# Shaping a minibinder against a ParB-like nuclease domain protein

The starting design is a 92-residue minibinder that lies against its target, a ParB-like nuclease domain protein, mainly through its first and fourth strands, supported by two helices.

Target sequence: MTAALLDRATMTVDEVSALTSNDVSGLCFEHATVGESGPLLDEFYQENARSVSPGTPPVKGKFWDKVDQVADILKESDEWPFNPLTVIGKTLYDGHHRANAAIRVGWDKPIPVADHWFDW

Starting binder sequence: MSELERKILEALKKFLGEKVGEILESLVKFVETMEEKGYRFVFEEVAGYEIRIALKEPNLYMITVEDERANSILFPISLEELKEIIEEYKNQ

This is the structural model for those sequences.
């Protein structure tokens, strides 16, 4: 942990919403911001998600179901209650459910971000 | 094992605790089946974690393991590297 910078960079919900979505780029082969990502990711799940286990679970609405669960936690929180979002440059790599939930509830507090997705 | 693989294993042990062995064994099985069936994206639940596996390029998967509070670990890995990681874990 480097000194003051590892007291965590933060972004506002509007700054997060404006990031490029790596999931939309990598999964949907489209360009979209994080703010635009929810409907695209929900559609991608419905069309492409598979399960290798017997009895494939229903995936329609699954993206939004998780966003709703996260939003409920945010509504009860005075400060960011999760791990930081993974942001490299202007692109969100990890945290699309958390980001979409923050946008949905109009989260008005700092959102921690980190530039490494497995070095925490 | 490479330095990257070591970092991934240590991060997984820290994030998953006692569940890491079960999760690693499941990940190998899921990726092997994805290759057999030609799937690009798999969604599973194991040991209370949501697992998403996306084929990004030949022999490169992006794997997300996410808990009930949507905290997650995301890492790039090949099937061979995943097998190396589980073997290393078993020898510890």
């Amino acid at each position: 942990m480097t000194a003051a910078l590892l007291d965590r960079a933060t972004m506002t919900v509007d700054e997060v919403s404006a990031l490029t979505s790596n999931d939309v780029s990598g999964l949907c082969f489209e360009h979209a911001t994080v703010g635009e990502s929810g409907p695209l990711l929900d559609e991608f799940y419905q069309e492409n998600a598979r399960s290798v286990s017997p009895g494939t679970p229903p995936v329609k609405g699954k993206f939004w179901d998780k966003v709703d669960q996260v939003a409920d936690i945010l509504k009860e929180s005075d400060e960011w209650p999760f791990n930081p979002l993974t942001v490299i440059g202007k692109t969100l790599y990890d945290g699309h459910h958390r980001a979409n939930a923050a946008i949905r509830v109009g989260w008005d507090k700092p959102i921690p971000v980190a530039d490494h997705w497995f070095d925490w | 094992m490479s330095e990257l693989e070591r970092k991934i294993l240590e991060a997984l042990k820290k994030f998953l605790g006692e569940k890491v062995g079960e999760i690693l064994e499941s990940l190998v099985k899921f990726v092997e089946t994805m290759e057999e069936k030609g799937y690009r994206f798999v969604f599973e639940e194991v040991a209370g974690y949501e697992i998403r596996i996306a084929l990004k390029e030949p022999n490169l998967y992006m794997i997300t393991v996410e808990d009930e509070r949507a905290n997650s670990i995301l890492f790039p890995i090949s099937l061979e590297e995943l097998k190396e990681i589980i073997e290393e874990y078993k020898n510890q």

The binder's first strand pairs with the backbone of target Arg50 and sets aromatic side chains against target Tyr45. Its fourth strand runs past target Phe82, Asp94 and Arg98, while its first helix covers target Phe118. All structures and binding outcomes here are computational estimates, not measurements.

Each trial makes replacements in the best binder so far, called the template. Residues belong to the binder unless marked as the target's.

## Trial 1

How does tyrosine in place of Phe41, with isoleucine in place of Phe43, rate for predicted binding?

Result: Neutral, most likely, so the template stays. On the first strand, Tyr41 keeps the old ring's packing and adds a hydrogen bond to target Tyr45, while Arg52 loses its own bond to that residue. Position 43 trades target Lys62 for target Ala49 and Val59. The gains and losses may cancel.

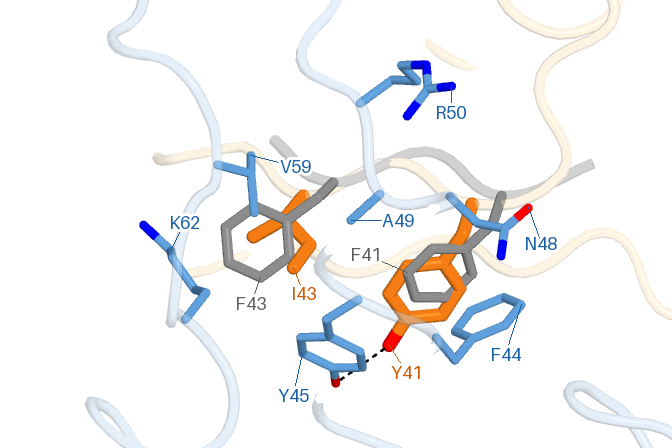
Tyr41 and Ile43 (orange) replace phenylalanines (gray) near target Phe44, Tyr45 and Val59 (blue). Only one of the repeated predictions is pictured each time, with dashes for its possible hydrogen bonds; only those that persist from model to model count as bonds in the text.

## Trial 2

What happens to modelled binding with methionine in place of Phe43 and glutamine in place of Leu74?

Result: Modelled binding improves, and this becomes the template. Met43 keeps the backbone pairing and exchanges target Lys62 for target Ala49 and Val59. On the fourth strand, Gln74 gives up target Tyr93 but stays against target Asp94 and Trp117. An amide may suit that acidic neighbour better than leucine does, though either replacement could explain the gain.

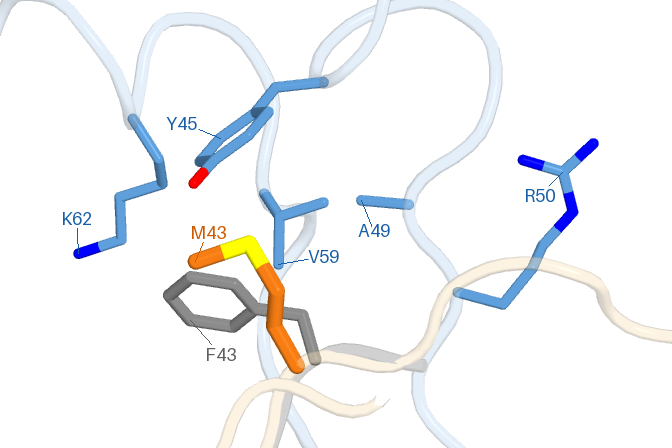
Methionine in place of Phe43, near target Tyr45, Ala49 and Val59.

## Trial 3

How does predicted affinity change with proline in place of Glu66?

Result: Predicted affinity falls sharply. Glu66, on the third strand, forms a salt bridge with target Lys66, whereas proline makes no lasting contact. Proline also lacks a backbone amide hydrogen, so it may disturb the strand.

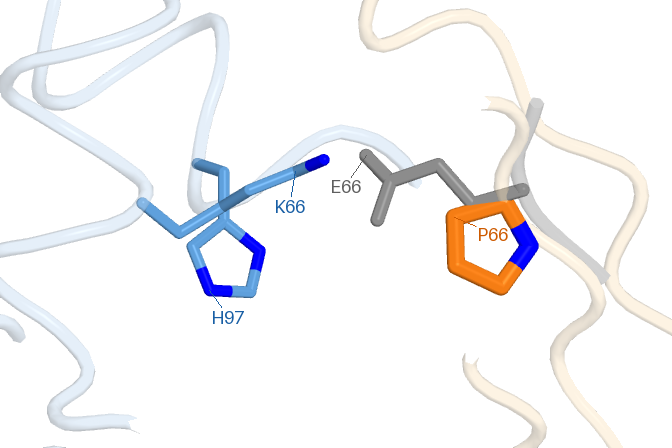
Proline in place of Glu66, near target Lys66 and His97.

## Trial 4

Would lysine in place of Glu66 be preferred over the template?

Result: No, the template is predicted to bind better. The new lysine hydrogen-bonds to target His97, but the salt bridge to target Lys66 is gone. Both replacements tried here remove that charge pair, which suggests it matters.

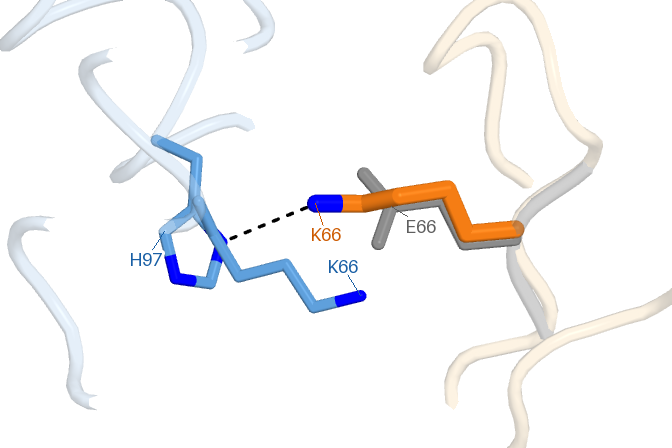
Lysine in place of Glu66, near target Lys66 and His97.

## Trial 5

How does phenylalanine in place of Met43, with aspartate in place of Gln74, rate for predicted binding?

Result: Very harmful, most likely. Phe43 keeps methionine's contacts. Asp74 gains a salt bridge to target Arg98 but puts a negative charge beside target Asp94, and Ala70 loses its backbone hydrogen bond to target Arg98. Repulsion between the acids is a plausible cause, though not tested alone.

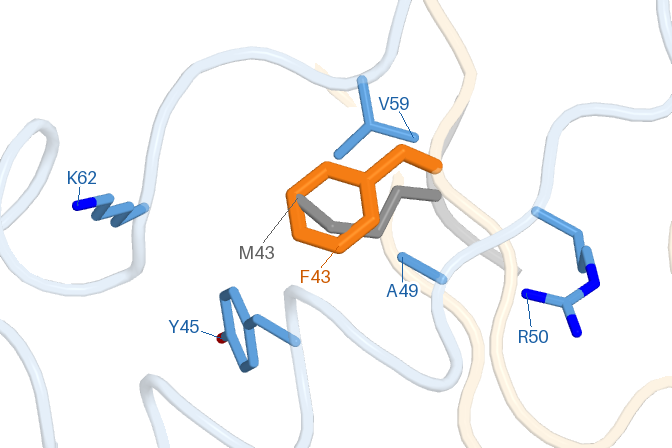
Phenylalanine in place of Met43, near target Tyr45, Ala49 and Val59.

## Trial 6

What happens to modelled binding with threonine in place of Lys7 and serine in place of Arg52?

Result: Modelled binding deteriorates. In the first helix, Thr7 still rests against target Phe118. On the second strand, Ser52 loses arginine's contact with target Tyr45. Serine may be too short to reach, although both replacements could contribute.

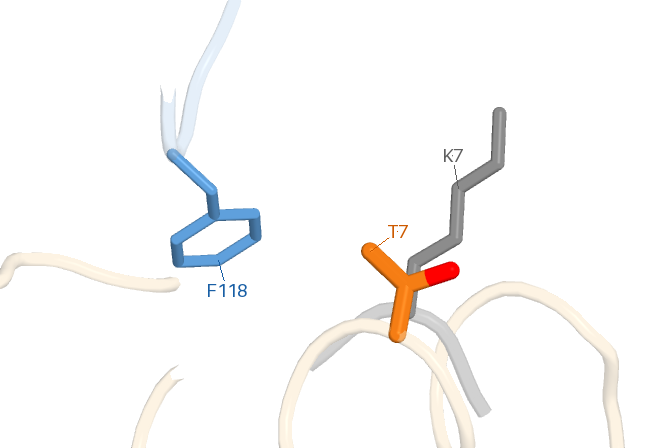
Threonine in place of Lys7, beside target Phe118.

## Trial 7

How does predicted affinity change with tryptophan in place of Asn71?

Result: Predicted affinity rises, and this becomes the template. Asn71, on the fourth strand, touches target Phe82 and hydrogen-bonds to the backbone of target Asn83. Tryptophan bonds instead to the backbone of target Pro81 and spreads across target Phe82, Asn83 and Trp120. Its broad ring seems to suit this aromatic patch while still supplying a hydrogen-bond donor.

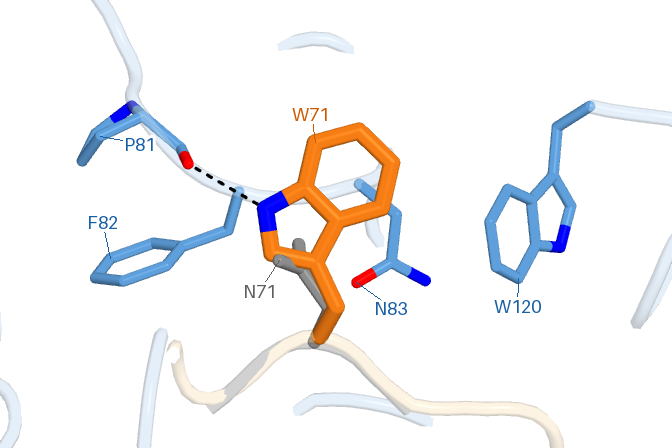
Tryptophan in place of Asn71, among target Pro81, Phe82, Asn83 and Trp120.

## Trial 8

Would aspartate in place of Lys56, with leucine in place of Arg69, be preferred over the template?

Result: No, the template is predicted to bind far better. Its Lys56, on the second strand, forms a salt bridge with target Asp23, while loop residue Arg69 only grazes target Ile73 and Phe82. The variant cannot be placed reliably, so repulsion between Asp56 and target Asp23 remains an inference.

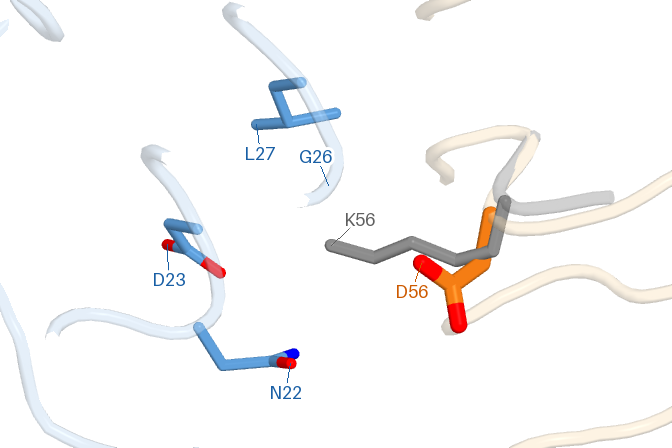
Aspartate in place of Lys56, overlaid on the template's pose near target Asn22 and Asp23.

## Trial 9

How does isoleucine in place of Ala70, with valine in place of Ile73, rate for predicted binding?

Result: Very harmful, most likely. In the template's fourth strand, Ala70 meets target Phe82 and Ile73 meets target Phe118. The variant's position on the target is uncertain. Added bulk at 70 might crowd the interface, or the smaller valine might loosen it.

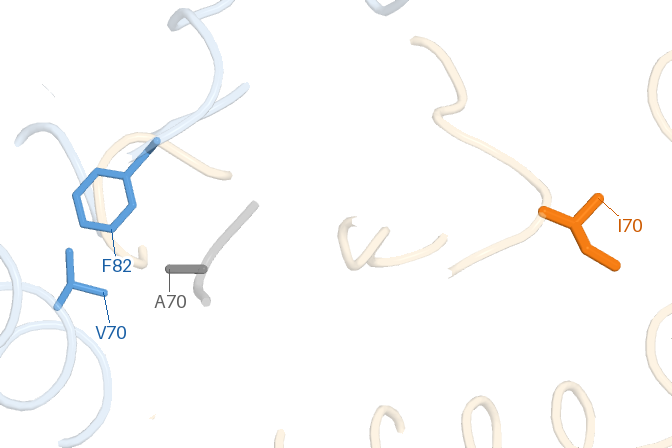
Isoleucine in place of Ala70, overlaid on the template's pose near target Val70 and Phe82.

## Trial 10

What happens to modelled binding with methionine in place of Ala11 and leucine in place of Phe15?

Result: Modelled binding deteriorates greatly. Ala11 sits against target Phe118, but methionine only brushes that ring, and Lys7 loses contact with it. Position 15 has no steady target partner before or after. The replacements may shift how the first helix sits.

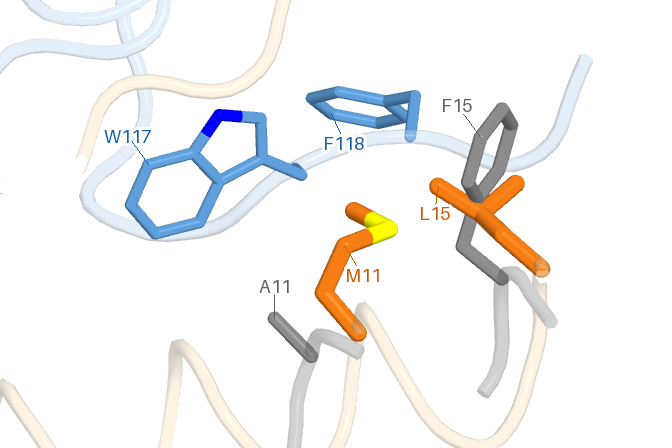
Met11 and Leu15 replace Ala11 and Phe15, with the template overlaid on the new pose near target Trp117 and Phe118.

## Trial 11

How does predicted affinity change with glutamate in place of Arg40?

Result: Predicted affinity falls steeply. From its loop, Arg40 hydrogen-bonds to the backbone of target Leu27 and lies against target Phe29 and Phe44. No dependable arrangement emerges for the variant. Glutamate, shorter and lacking arginine's hydrogen-bond donors, probably cannot fill that role.

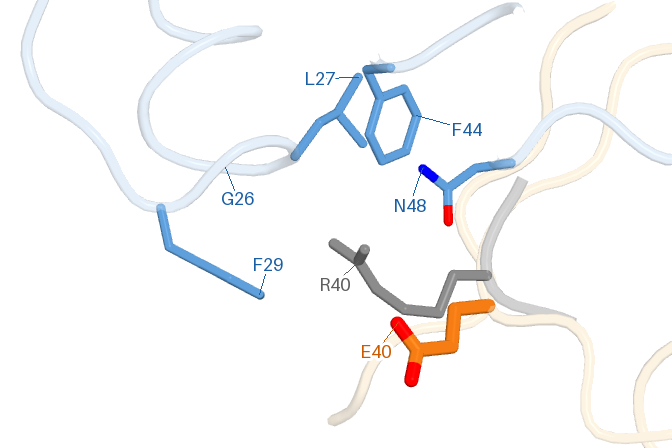
Glutamate in place of Arg40, overlaid on the template's pose near target Leu27, Phe29 and Phe44.

## Trial 12

Would isoleucine in place of Arg40, with tyrosine in place of Ser72, be preferred over the template?

Result: No, the template is expected to bind far better. Its Ser72, on the fourth strand, hydrogen-bonds to target Asp94 and Arg98, and through its backbone to target Asn83. Tyrosine may not fit there, and isoleucine cannot reproduce Arg40's bond to target Leu27. With no trustworthy placement for the variant, either explanation is possible.

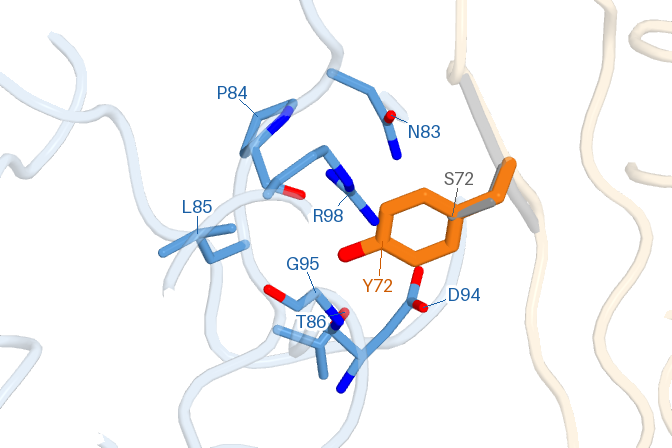
Tyrosine in place of Ser72, overlaid on the template's pose near target Asn83, Asp94 and Arg98.

## Trial 13

How does serine in place of Phe30, with glycine in place of Met43, rate for predicted binding?

Result: Very harmful, most likely. Phe30, in the second helix, covers target Val52, and Met43 nestles against target Tyr45, Ala49, Val59 and Gly61. How the variant sits is unresolved, but both replacements remove hydrophobic bulk, and glycine may also weaken the first strand.

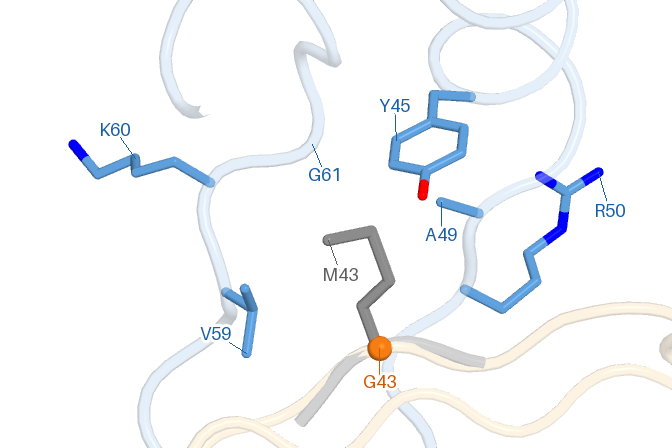
Glycine in place of Met43, overlaid on the template's pose near target Tyr45, Ala49 and Val59.

## Trial 14

What happens to modelled binding with glutamate in place of Tyr39 and methionine in place of Ala54?

Result: Modelled binding improves, and this becomes the template. In the loop, Glu39 largely gives up tyrosine's packing against target Arg50 and Val52. On the second strand, Ala54 hardly reaches target Leu27, whereas Met54 settles against target Gly26 and Leu27. Lys56 gains hydrogen bonds to target Asn22 and Ser25, and Phe41 reaches target Leu27 but loses its backbone pairing. Fuller coverage of this target helix may outweigh the losses, though neither replacement is tested alone.

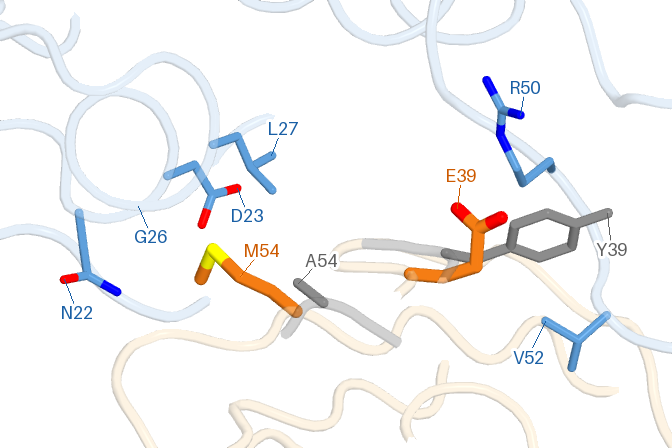
Met54 and Glu39 replace Ala54 and Tyr39, shown with target Gly26, Leu27, Arg50 and Val52.

## Trial 15

How does predicted affinity change with methionine in place of Gln74?

Result: Predicted affinity falls sharply. Methionine still touches target Asp94 and adds target Tyr93, but loses glutamine's hydrogen bond to the backbone of target Asp94. Lys56 also loses its bond to target Ser25. Nonpolar packing appears a poor substitute for the amide.

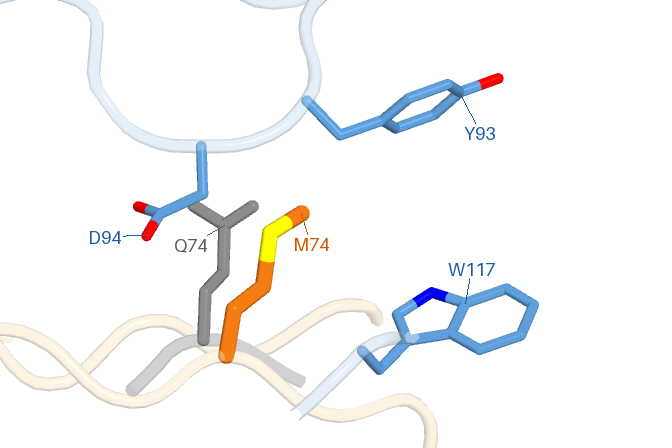
Methionine in place of Gln74, near target Tyr93, Asp94 and Trp117.

## Trial 16

Would asparagine in place of Trp71, with methionine in place of Gln74, be preferred over the template?

Result: No, the template is predicted to bind far better. Asn71 bonds to the backbone of target Asn83 but forfeits tryptophan's contacts with target Pro81 and Trp120. Met74 again lacks the bond to target Asp94. Since that replacement alone causes a large predicted loss, asparagine's share is unclear.

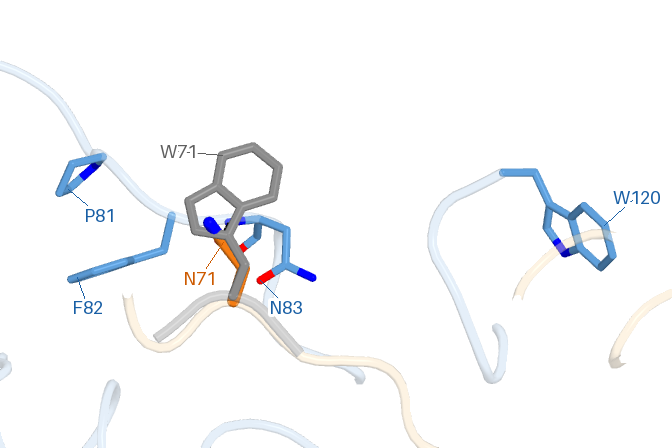
Asparagine in place of Trp71, near target Pro81, Phe82, Asn83 and Trp120.

## Trial 17

How does asparagine in place of Leu55 rate for predicted binding?

Result: Very harmful, most likely. Leu55, on the second strand, only skims target Gly26, and the variant has no reliable placement. The contacts do not explain the loss; perhaps leucine supports the binder's own fold.

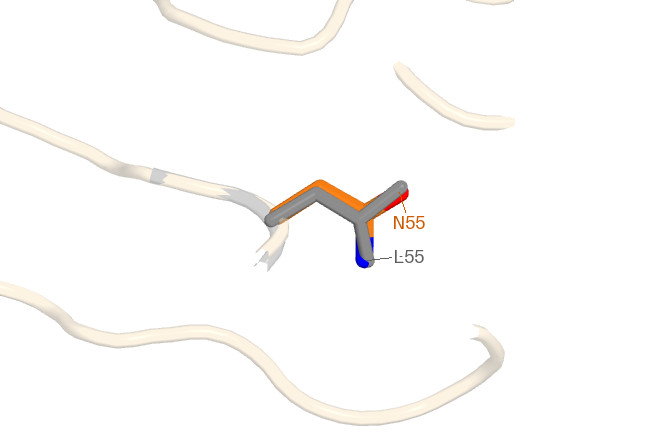
Asparagine in place of Leu55, overlaid on the template's pose, with no target residue close enough to draw.

## The final design

The best design comes from trial 14 and is predicted to bind far better than the start, with a confidently modelled interface. It carries Glu39, Met43, Met54, Trp71 and Gln74.

Final binder sequence: MSELERKILEALKKFLGEKVGEILESLVKFVETMEEKGERFVMEEVAGYEIRIMLKEPNLYMITVEDERAWSIQFPISLEELKEIIEEYKNQ

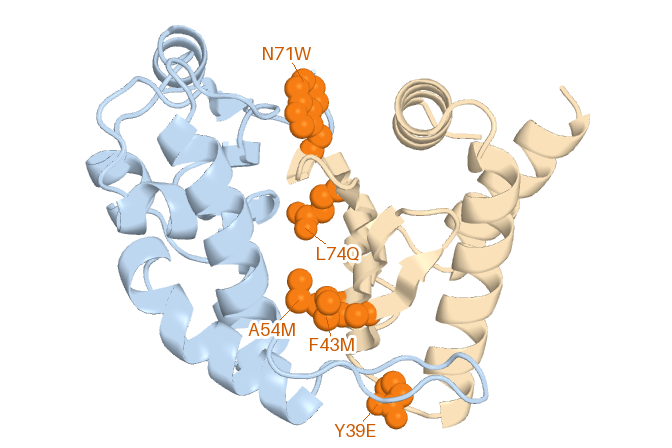
The final complex, with the target pale blue, the binder pale orange and the side chains that differ from the start as orange spheres.

## What does this target want from a binder?

Along the fourth strand, the predictions favor a large aromatic hydrogen-bond donor at 71, against target Pro81, Phe82 and Trp120, and a neutral amide at 74, beside target Asp94. Single replacements also support arginine at 40, an acid at 66 facing target Lys66, and leucine at 55.

Paired replacements point less firmly to hydrophobic side chains at 30, 43 and 54, long basic ones at 52 and 56, and small ones at 11, 70 and 72, with a hydroxyl at 72. Phe41 supplies further packing around target Tyr45, and the first helix, Ile73 and Phe75 gather around target Phe118.

The predictions argue against reversing the charges at 40 or 66, putting proline at 66, or trading Gln74 for methionine. More tentatively, they discourage acids beside target Asp23 or Asp94, bulk where small residues already fit, and stripping hydrophobic side chains from the interface.